# Mutating a minibinder against UPF0102 protein BGO76_02070

The target is UPF0102 protein BGO76_02070 from unclassified Caedibacter.

Target sequence: MQAERKGRWAERISRILLRLKGYQILATRYKTPVGEIDIIAKRRKILAIIEVKARSTQSLALESLGFSQQQRIQRAATWFLSKNPKLASLQVRFDIILVLPLRWNHLQNMWFIQNGD

Starting binder: MSERERLLREEAEAAAEFRVFLRRVSAIVEALKRRNPSGVAYFESVKKEIRKLAEEFDEVIRQQ

Structure prediction before any mutation:
């Protein structure tokens, strides 16, 4: 309960800061049969698929994102685009936002979708 | 101290940390409003979200 609540707080703060950076929030906690995405946002020609990590250190946060989770997020992004074809021209970017004690780090381009995967 | 009391204290401490951070975010929004007069309505909508979240943190902190 406390960990889930802190995660939801981190996501809300992240949405606020993304809006200040000029992003439009398109979805939050986007659930699909193949995976879930914490935040989907766009700015200019970028569609950002974002995972929010509320961890005590940066190294622990990065270690918690494994290959299988990356694949589920990629599949969920494909699902989202299939439902929103007007967004297909945007460049898809996979980001991590780290919410540490009193810090907020937006790590862009943490991995890529390969066309034809 | 009981396990429940410890968890509630830890939750309040996290809320207090986020509350401090949120005050800094609010200051950034005010600065952006001054630089972008045509965007005031947008920044006011962001401030509304900030106030809602701050009220939640304040309530959690107050319950301790």
């Amino acid at each position: 309960m406390q960990a889930e609540r802190k995660g939801r707080w981190a996501e809300r703060i992240s949405r606020i800061l993304l809006r200040l950076k000029g992003y439009q929030i398109l979805a939050t906690r986007y659930k699909t049969p193949v995976g879930e995405i914490d935040i989907i946002a766009k700015r200019r020609k970028i569609l950002a698929i974002i995972e929010v990590k509320a961890r005590s250190t940066q190294s622990l946060a990065l270690e918690s994102l494994g290959f299988s989770q990356q694949q589920r997020i990629q599949r969920a992004a494909t699902w989202f685009l299939s439902k929103n074809p007007k967004l297909a021209s945007l460049q898809v970017r996979f980001d991590i936002i780290l919410v540490l004690p009193l810090r907020w780090n937006h790590l862009q381009n943490m991995w890529f979708i390969q066309n034809g995967d | 101290m009981s396990e429940r009391e410890r968890l509630l204290r830890e939750e309040a401490e996290a809320a207090a940390e986020f509350r401090v951070f949120l005050r800094r975010v609010s200051a950034i929004v005010e600065a952006l409003k001054r630089r972008n007069p045509s965007g005031v309505a947008y920044f006011e909508s962001v401030k509304k979200e900030i106030r809602k979240l701050a009220e939640e943190f304040d309530e959690v902190i107050r319950q301790q």

All structures and binding outcomes here are computed predictions, with no experimental measurements behind them.

## Trial 1: I50L/F57W

On binder helix 2, Ile50 touches target Ile16 and Phe57 touches target Trp9. Is I50L/F57W a downgrade from the starting design?

Prediction: Yes, a large downgrade. The variant cannot be placed reliably on the target, so contacts cannot show which mutation is responsible.

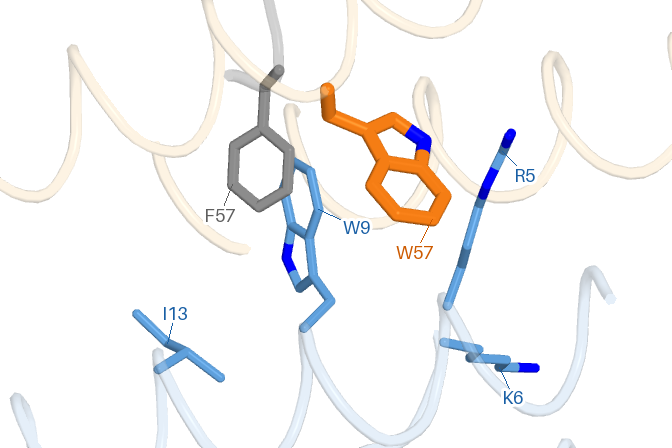
F57W near target Trp9 and Ile13, with the old side chain gray, the new one orange and target residues blue. These views use one predicted model apiece and draw its polar contacts as dashes; only those that persist from model to model count as bonds in the text.

## Trial 2: E11D/F18M

On binder helix 1, Glu11 touches target Gln2 and forms a salt bridge with Arg5. Binder Phe18 lies against target Trp9, Ile13 and Val99. Would you expect E11D/F18M to help engagement?

Prediction: No, it should hinder engagement. Asp11 keeps only the salt bridge, while Met18 trades target Val99 for Lys6. Either the shorter acid or the missing ring could weaken packing.

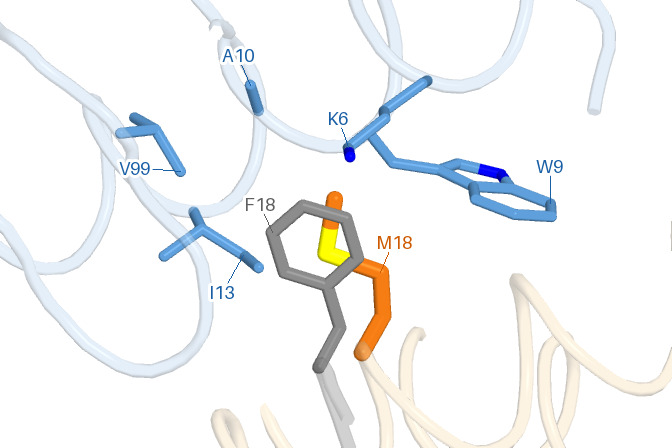
F18M beside target Lys6, Trp9, Ile13 and Val99.

## Trial 3: V25F

Val25, on binder helix 1, rests against target Leu17. Is the V25F version a better binder than the running best?

Prediction: No, it is much poorer. No dependable bound arrangement emerges. With these particular neighbors, there may be too little room for a ring.

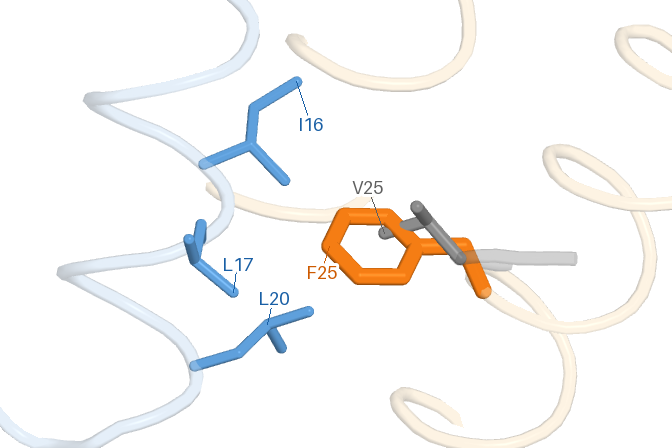
V25F near target Ile16, Leu17 and Leu20.

## Trial 4: L53W

Leu53, on binder helix 2, contacts target Arg12 and Ile13. True or false: L53W would outperform the running best.

Prediction: False, it would fall far short. Its placement on the target is uncertain, though tryptophan is plausibly too bulky for this site.

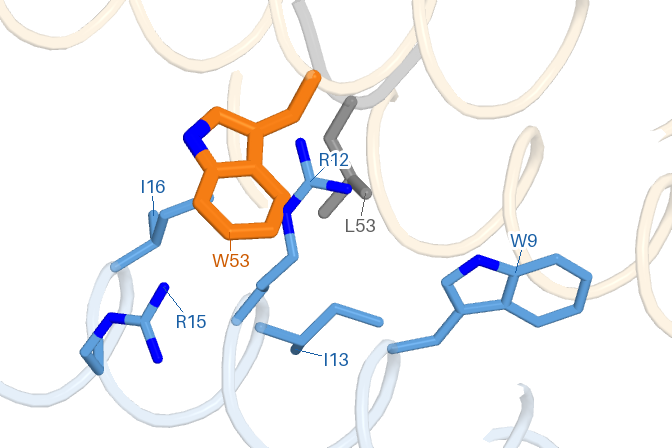
L53W laid onto the earlier design's pose, near target Trp9, Arg12, Ile13 and Ile16.

## Trial 5: F21I/I28M

On binder helix 1, Phe21 contacts target Ile13, Leu17 and Trp104, while Ile28 grazes target Leu20. Should F21I/I28M leave binding intact, or change it?

Prediction: Change it, greatly for the better, and this becomes the running best. Ile21 meets target Leu102, Arg103 and Trp104, and Met28 reaches target Leu20 and Trp104. Binder Glu17 and Val25 gain target Leu102 and Trp104, respectively. Broader packing along this loop and strand probably helps, but neither mutation can be credited alone.

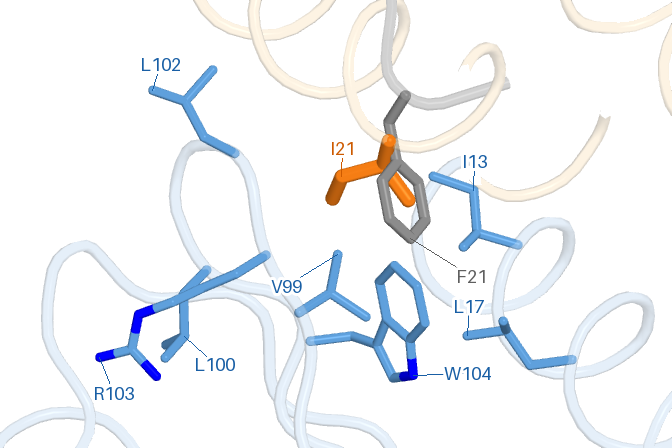
F21I among target Ile13, Leu17, Leu102, Arg103 and Trp104.

## Trial 6: L7Q/F18Y

On binder helix 1, Leu7 now only brushes target Gln2, while Phe18 contacts target Lys6, Trp9, Ile13 and Val99. With L7Q/F18Y, does the binder hold on any differently?

Prediction: Yes, it holds on better, and both mutations carry forward. Tyr18 keeps the ring's partners, Gln7 touches target Met1, and binder Glu11 regains target Gln2. Added polarity may suit this end of the interface, though the individual contributions are unresolved.

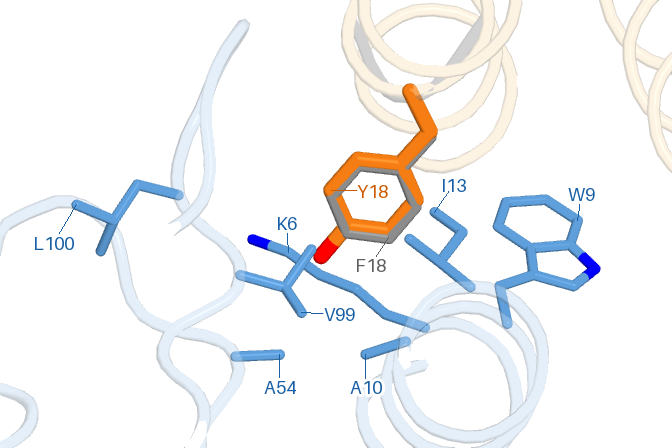
F18Y beside target Lys6, Trp9, Ile13 and Val99.

## Trial 7: Y18Q

Binder Tyr18 sets its ring against target Lys6, Trp9, Ile13 and Val99. Should Y18Q be considered a downgrade from the running best?

Prediction: Yes, a severe one. Gln18 retains only target Trp9, and binder Ala14 and Ala15 lose their packing, although Ile21 and Leu22 gain some. A flexible amide apparently cannot replace a broad ring on this largely hydrophobic patch.

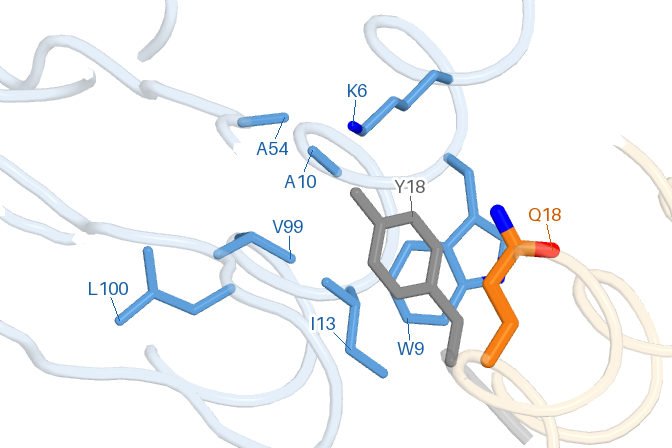
Y18Q near target Lys6, Trp9, Ile13 and Val99.

## Trial 8: Y42Q/F57A

On binder helix 2, Tyr42 lies against target Arg19 and hydrogen-bonds to its backbone, while Phe57 touches target Trp9. Would Y42Q/F57A help the binder engage?

Prediction: No, it should greatly hinder engagement. Gln42 keeps the hydrogen bond without the packing, and Ala57 still touches target Trp9. Losing aromatic surface at either position could explain the decline.

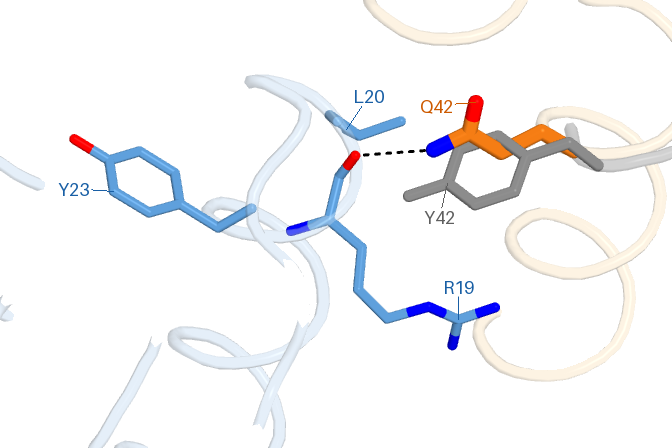
Y42Q beside target Arg19, Leu20 and Tyr23.

## Trial 9: E11D

Binder Glu11 touches target Gln2 and pairs with the positive charge of target Arg5. Does E11D alone make a better binder than the running best?

Prediction: No, they are on par, so Glu11 stays. Asp11 loses target Gln2 but keeps its salt bridge, which seems sufficient even though binder Glu56 loses its own to Arg5. This points toward F18M as the liability in trial 2, albeit in a different background.

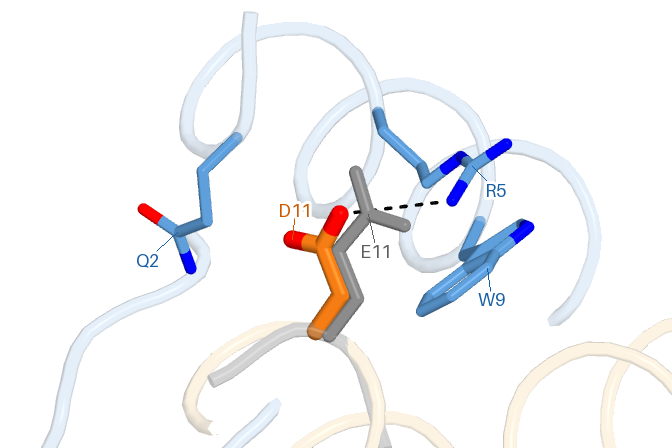
E11D near target Gln2, Arg5 and Trp9.

## Trial 10: Y42L/L53F

On binder helix 2, Tyr42 holds target Arg19 through packing and a backbone hydrogen bond, and Leu53 touches target Arg12. True or false: Y42L/L53F would outperform the running best.

Prediction: False, it would underperform. Leu42 scarcely reaches target Arg19, Phe53 keeps target Arg12, and binder Val46 and Ile50 lose contacts. The missing hydrogen bond, extra bulk at position 53, or both may unsettle this helix.

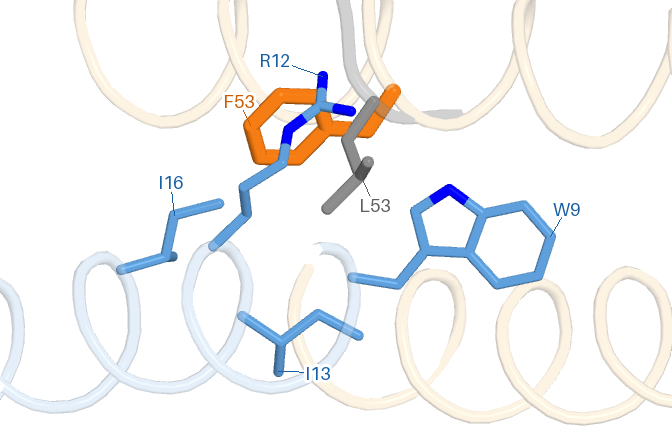
L53F among target Trp9, Arg12, Ile13 and Ile16.

## Trial 11: R24Y

Arg24, on binder helix 1, hydrogen-bonds to the backbone of target Leu102. Should R24Y leave binding intact, or change it?

Prediction: Change it, for the worse. Tyr24 merely skims Leu102. Binder Ile21, Val25 and Met28 all lose target Trp104, the latter two gaining Leu17. Arginine may help keep the helix beside the target strand.

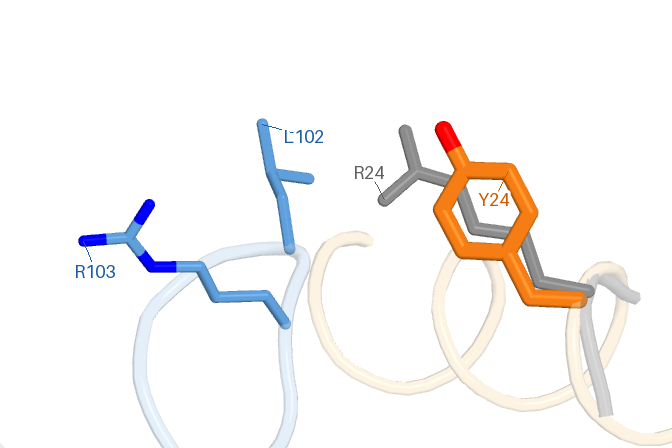
R24Y beside target Leu102 and Arg103.

## Trial 12: L22Y/V25A

On binder helix 1, Leu22 lightly touches target Ile13 and Ile16, and Val25 contacts target Trp104. If we swap in L22Y/V25A, does the binder's hold change?

Prediction: Yes, it loses much of its hold. Tyr22 meets target Ile13 and Ala25 meets target Leu17, but binder Tyr18 loses Ile13, and positions 21 and 25 lose Trp104. Redistributing bulk may disrupt the fit through either mutation.

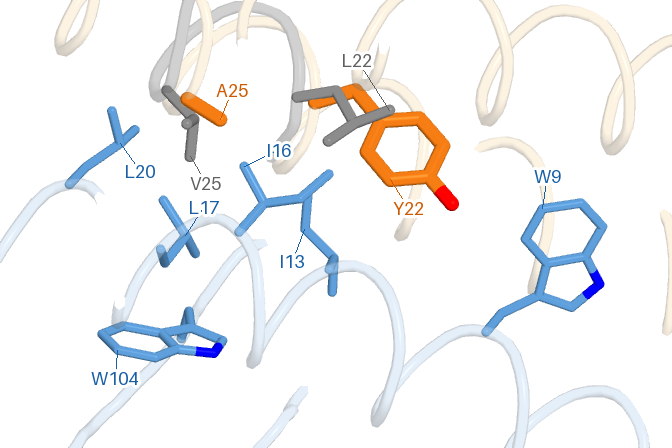
L22Y/V25A near target Ile13, Ile16, Leu17 and Trp104.

## Trial 13: E49D

Glu49, on binder helix 2, leans against target Ile16. Is E49D a downgrade from the running best?

Prediction: No, essentially a lateral move, and Glu49 stays. Asp49 keeps that contact and adds a salt bridge to target Arg19. The cost of shedding water may offset the attraction between the charges.

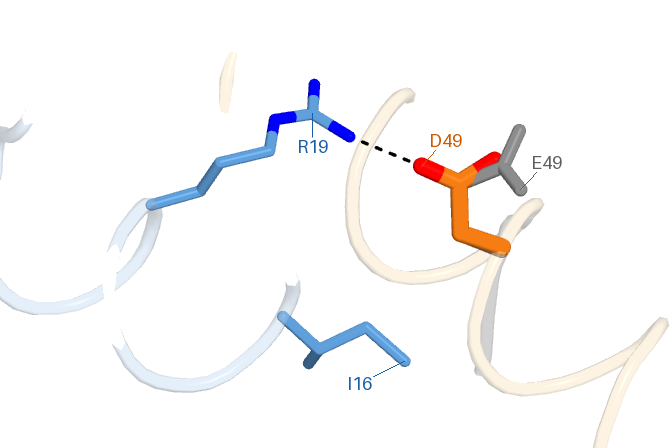
E49D beside target Ile16 and Arg19.

## Trial 14: F43Y

Phe43, on binder helix 2, contacts target Leu20. Would you expect F43Y to help engagement?

Prediction: No, engagement seems unaffected, and Phe43 stays. Tyr43 makes the same contact, and its hydroxyl appears to find no partner on the target.

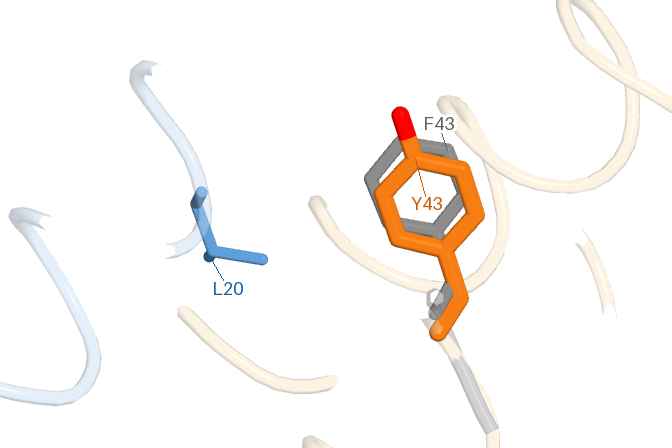
F43Y beside target Leu20.

## Trial 15: V25F

In the running best, binder Val25 touches target Trp104 and sits between Ile21 and Met28 on helix 1. Is the V25F version the better binder?

Prediction: Yes, it is better, and becomes the running best. Phe25 spans target Ile13, Ile16, Leu17, Leu20 and Trp104, linking hydrophobic surfaces on helix and strand. The same mutation fares badly in trial 3, where Phe21 and Ile28 flank it. F21I/I28M plausibly makes room for the ring, although the backgrounds also differ by L7Q/F18Y.

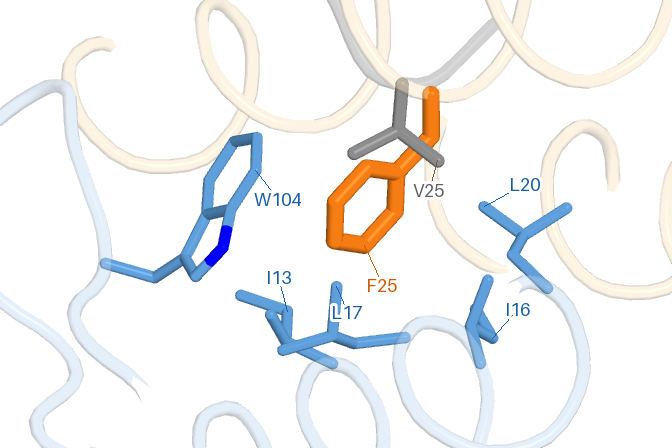
V25F among target Ile13, Ile16, Leu17, Leu20 and Trp104.

## Trial 16: E17F/I21V

On binder helix 1, Glu17 contacts target Pro101 and Leu102, and Ile21 contacts target Leu102, Arg103 and Trp104. True or false: E17F/I21V would outperform the running best.

Prediction: False, it would underperform by a wide margin. Phe17 keeps the loop contacts, while Val21 retains only target Trp104. Valine's shorter reach is a plausible cause, but harm from E17F cannot be excluded.

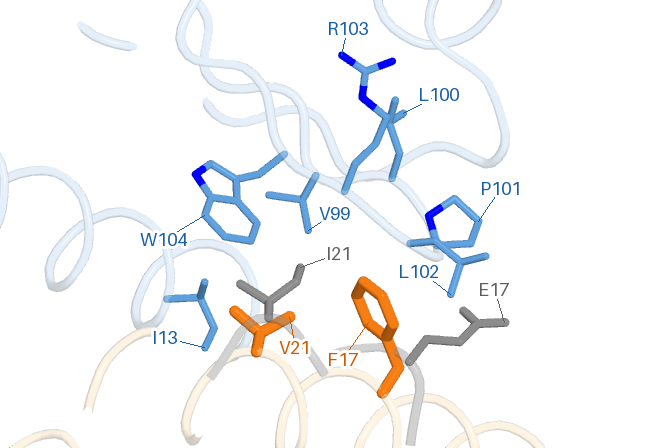
E17F/I21V near target Pro101, Leu102, Arg103 and Trp104.

## Trial 17: I21Q

Binder Ile21 nestles against target Leu102, Arg103 and Trp104. Should I21Q leave binding intact, or change it?

Prediction: Change it, for the worse. Gln21 hydrogen-bonds to the backbone of target Leu100 and Arg103 and still touches Leu102, but loses Trp104. The new bonds apparently do not repay the lost hydrophobic packing.

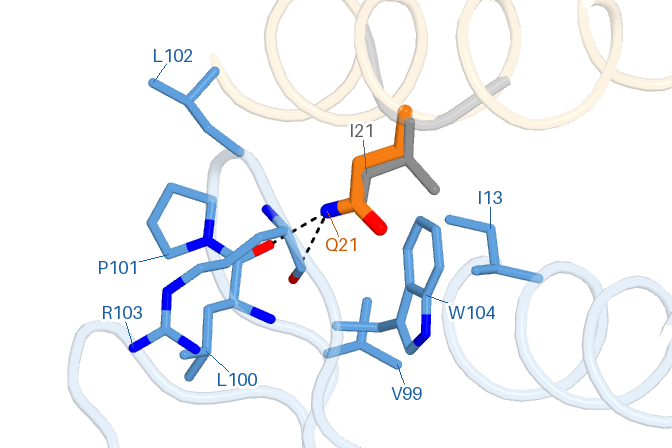
I21Q beside target Leu100, Leu102, Arg103 and Trp104.

## The overall best: L7Q/F18Y/F21I/V25F/I28M

The design from trial 15 is predicted to bind far better than the start, with a confidently modelled interface.

Final binder: MSERERQLREEAEAAAEYRVILRRFSAMVEALKRRNPSGVAYFESVKKEIRKLAEEFDEVIRQQ

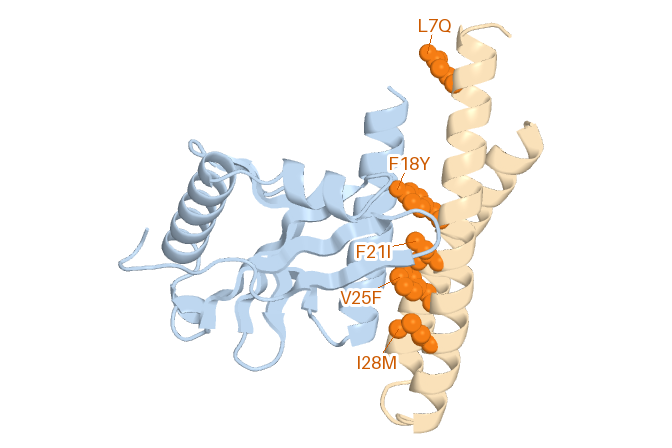
The final complex, with the target pale blue, the binder pale orange and side chains that differ from the start as orange spheres.

## What this target wants from a binder

On binder helix 1, the predictions favor an aromatic ring at position 18 against target Trp9, Ile13 and Val99, and a hydrophobic cluster of Ile21, Phe25 and Met28 around target Trp104. Phe25 is favored only after the earlier mutations, so these neighbors are best chosen together. Arginine is preferred to tyrosine at 24, and either acid at 11 can pair with target Arg5.

On binder helix 2, they favor keeping Tyr42, Ile50, Leu53 and Phe57 against target Arg19, Ile16, Arg12 and Trp9, respectively, though most of that evidence comes from paired mutations. Positions 43 and 49 tolerate conservative swaps.

The predictions argue against removing the ring at 18, placing a large aromatic at 53, or giving up packing against target Trp104, even in exchange for hydrogen bonds.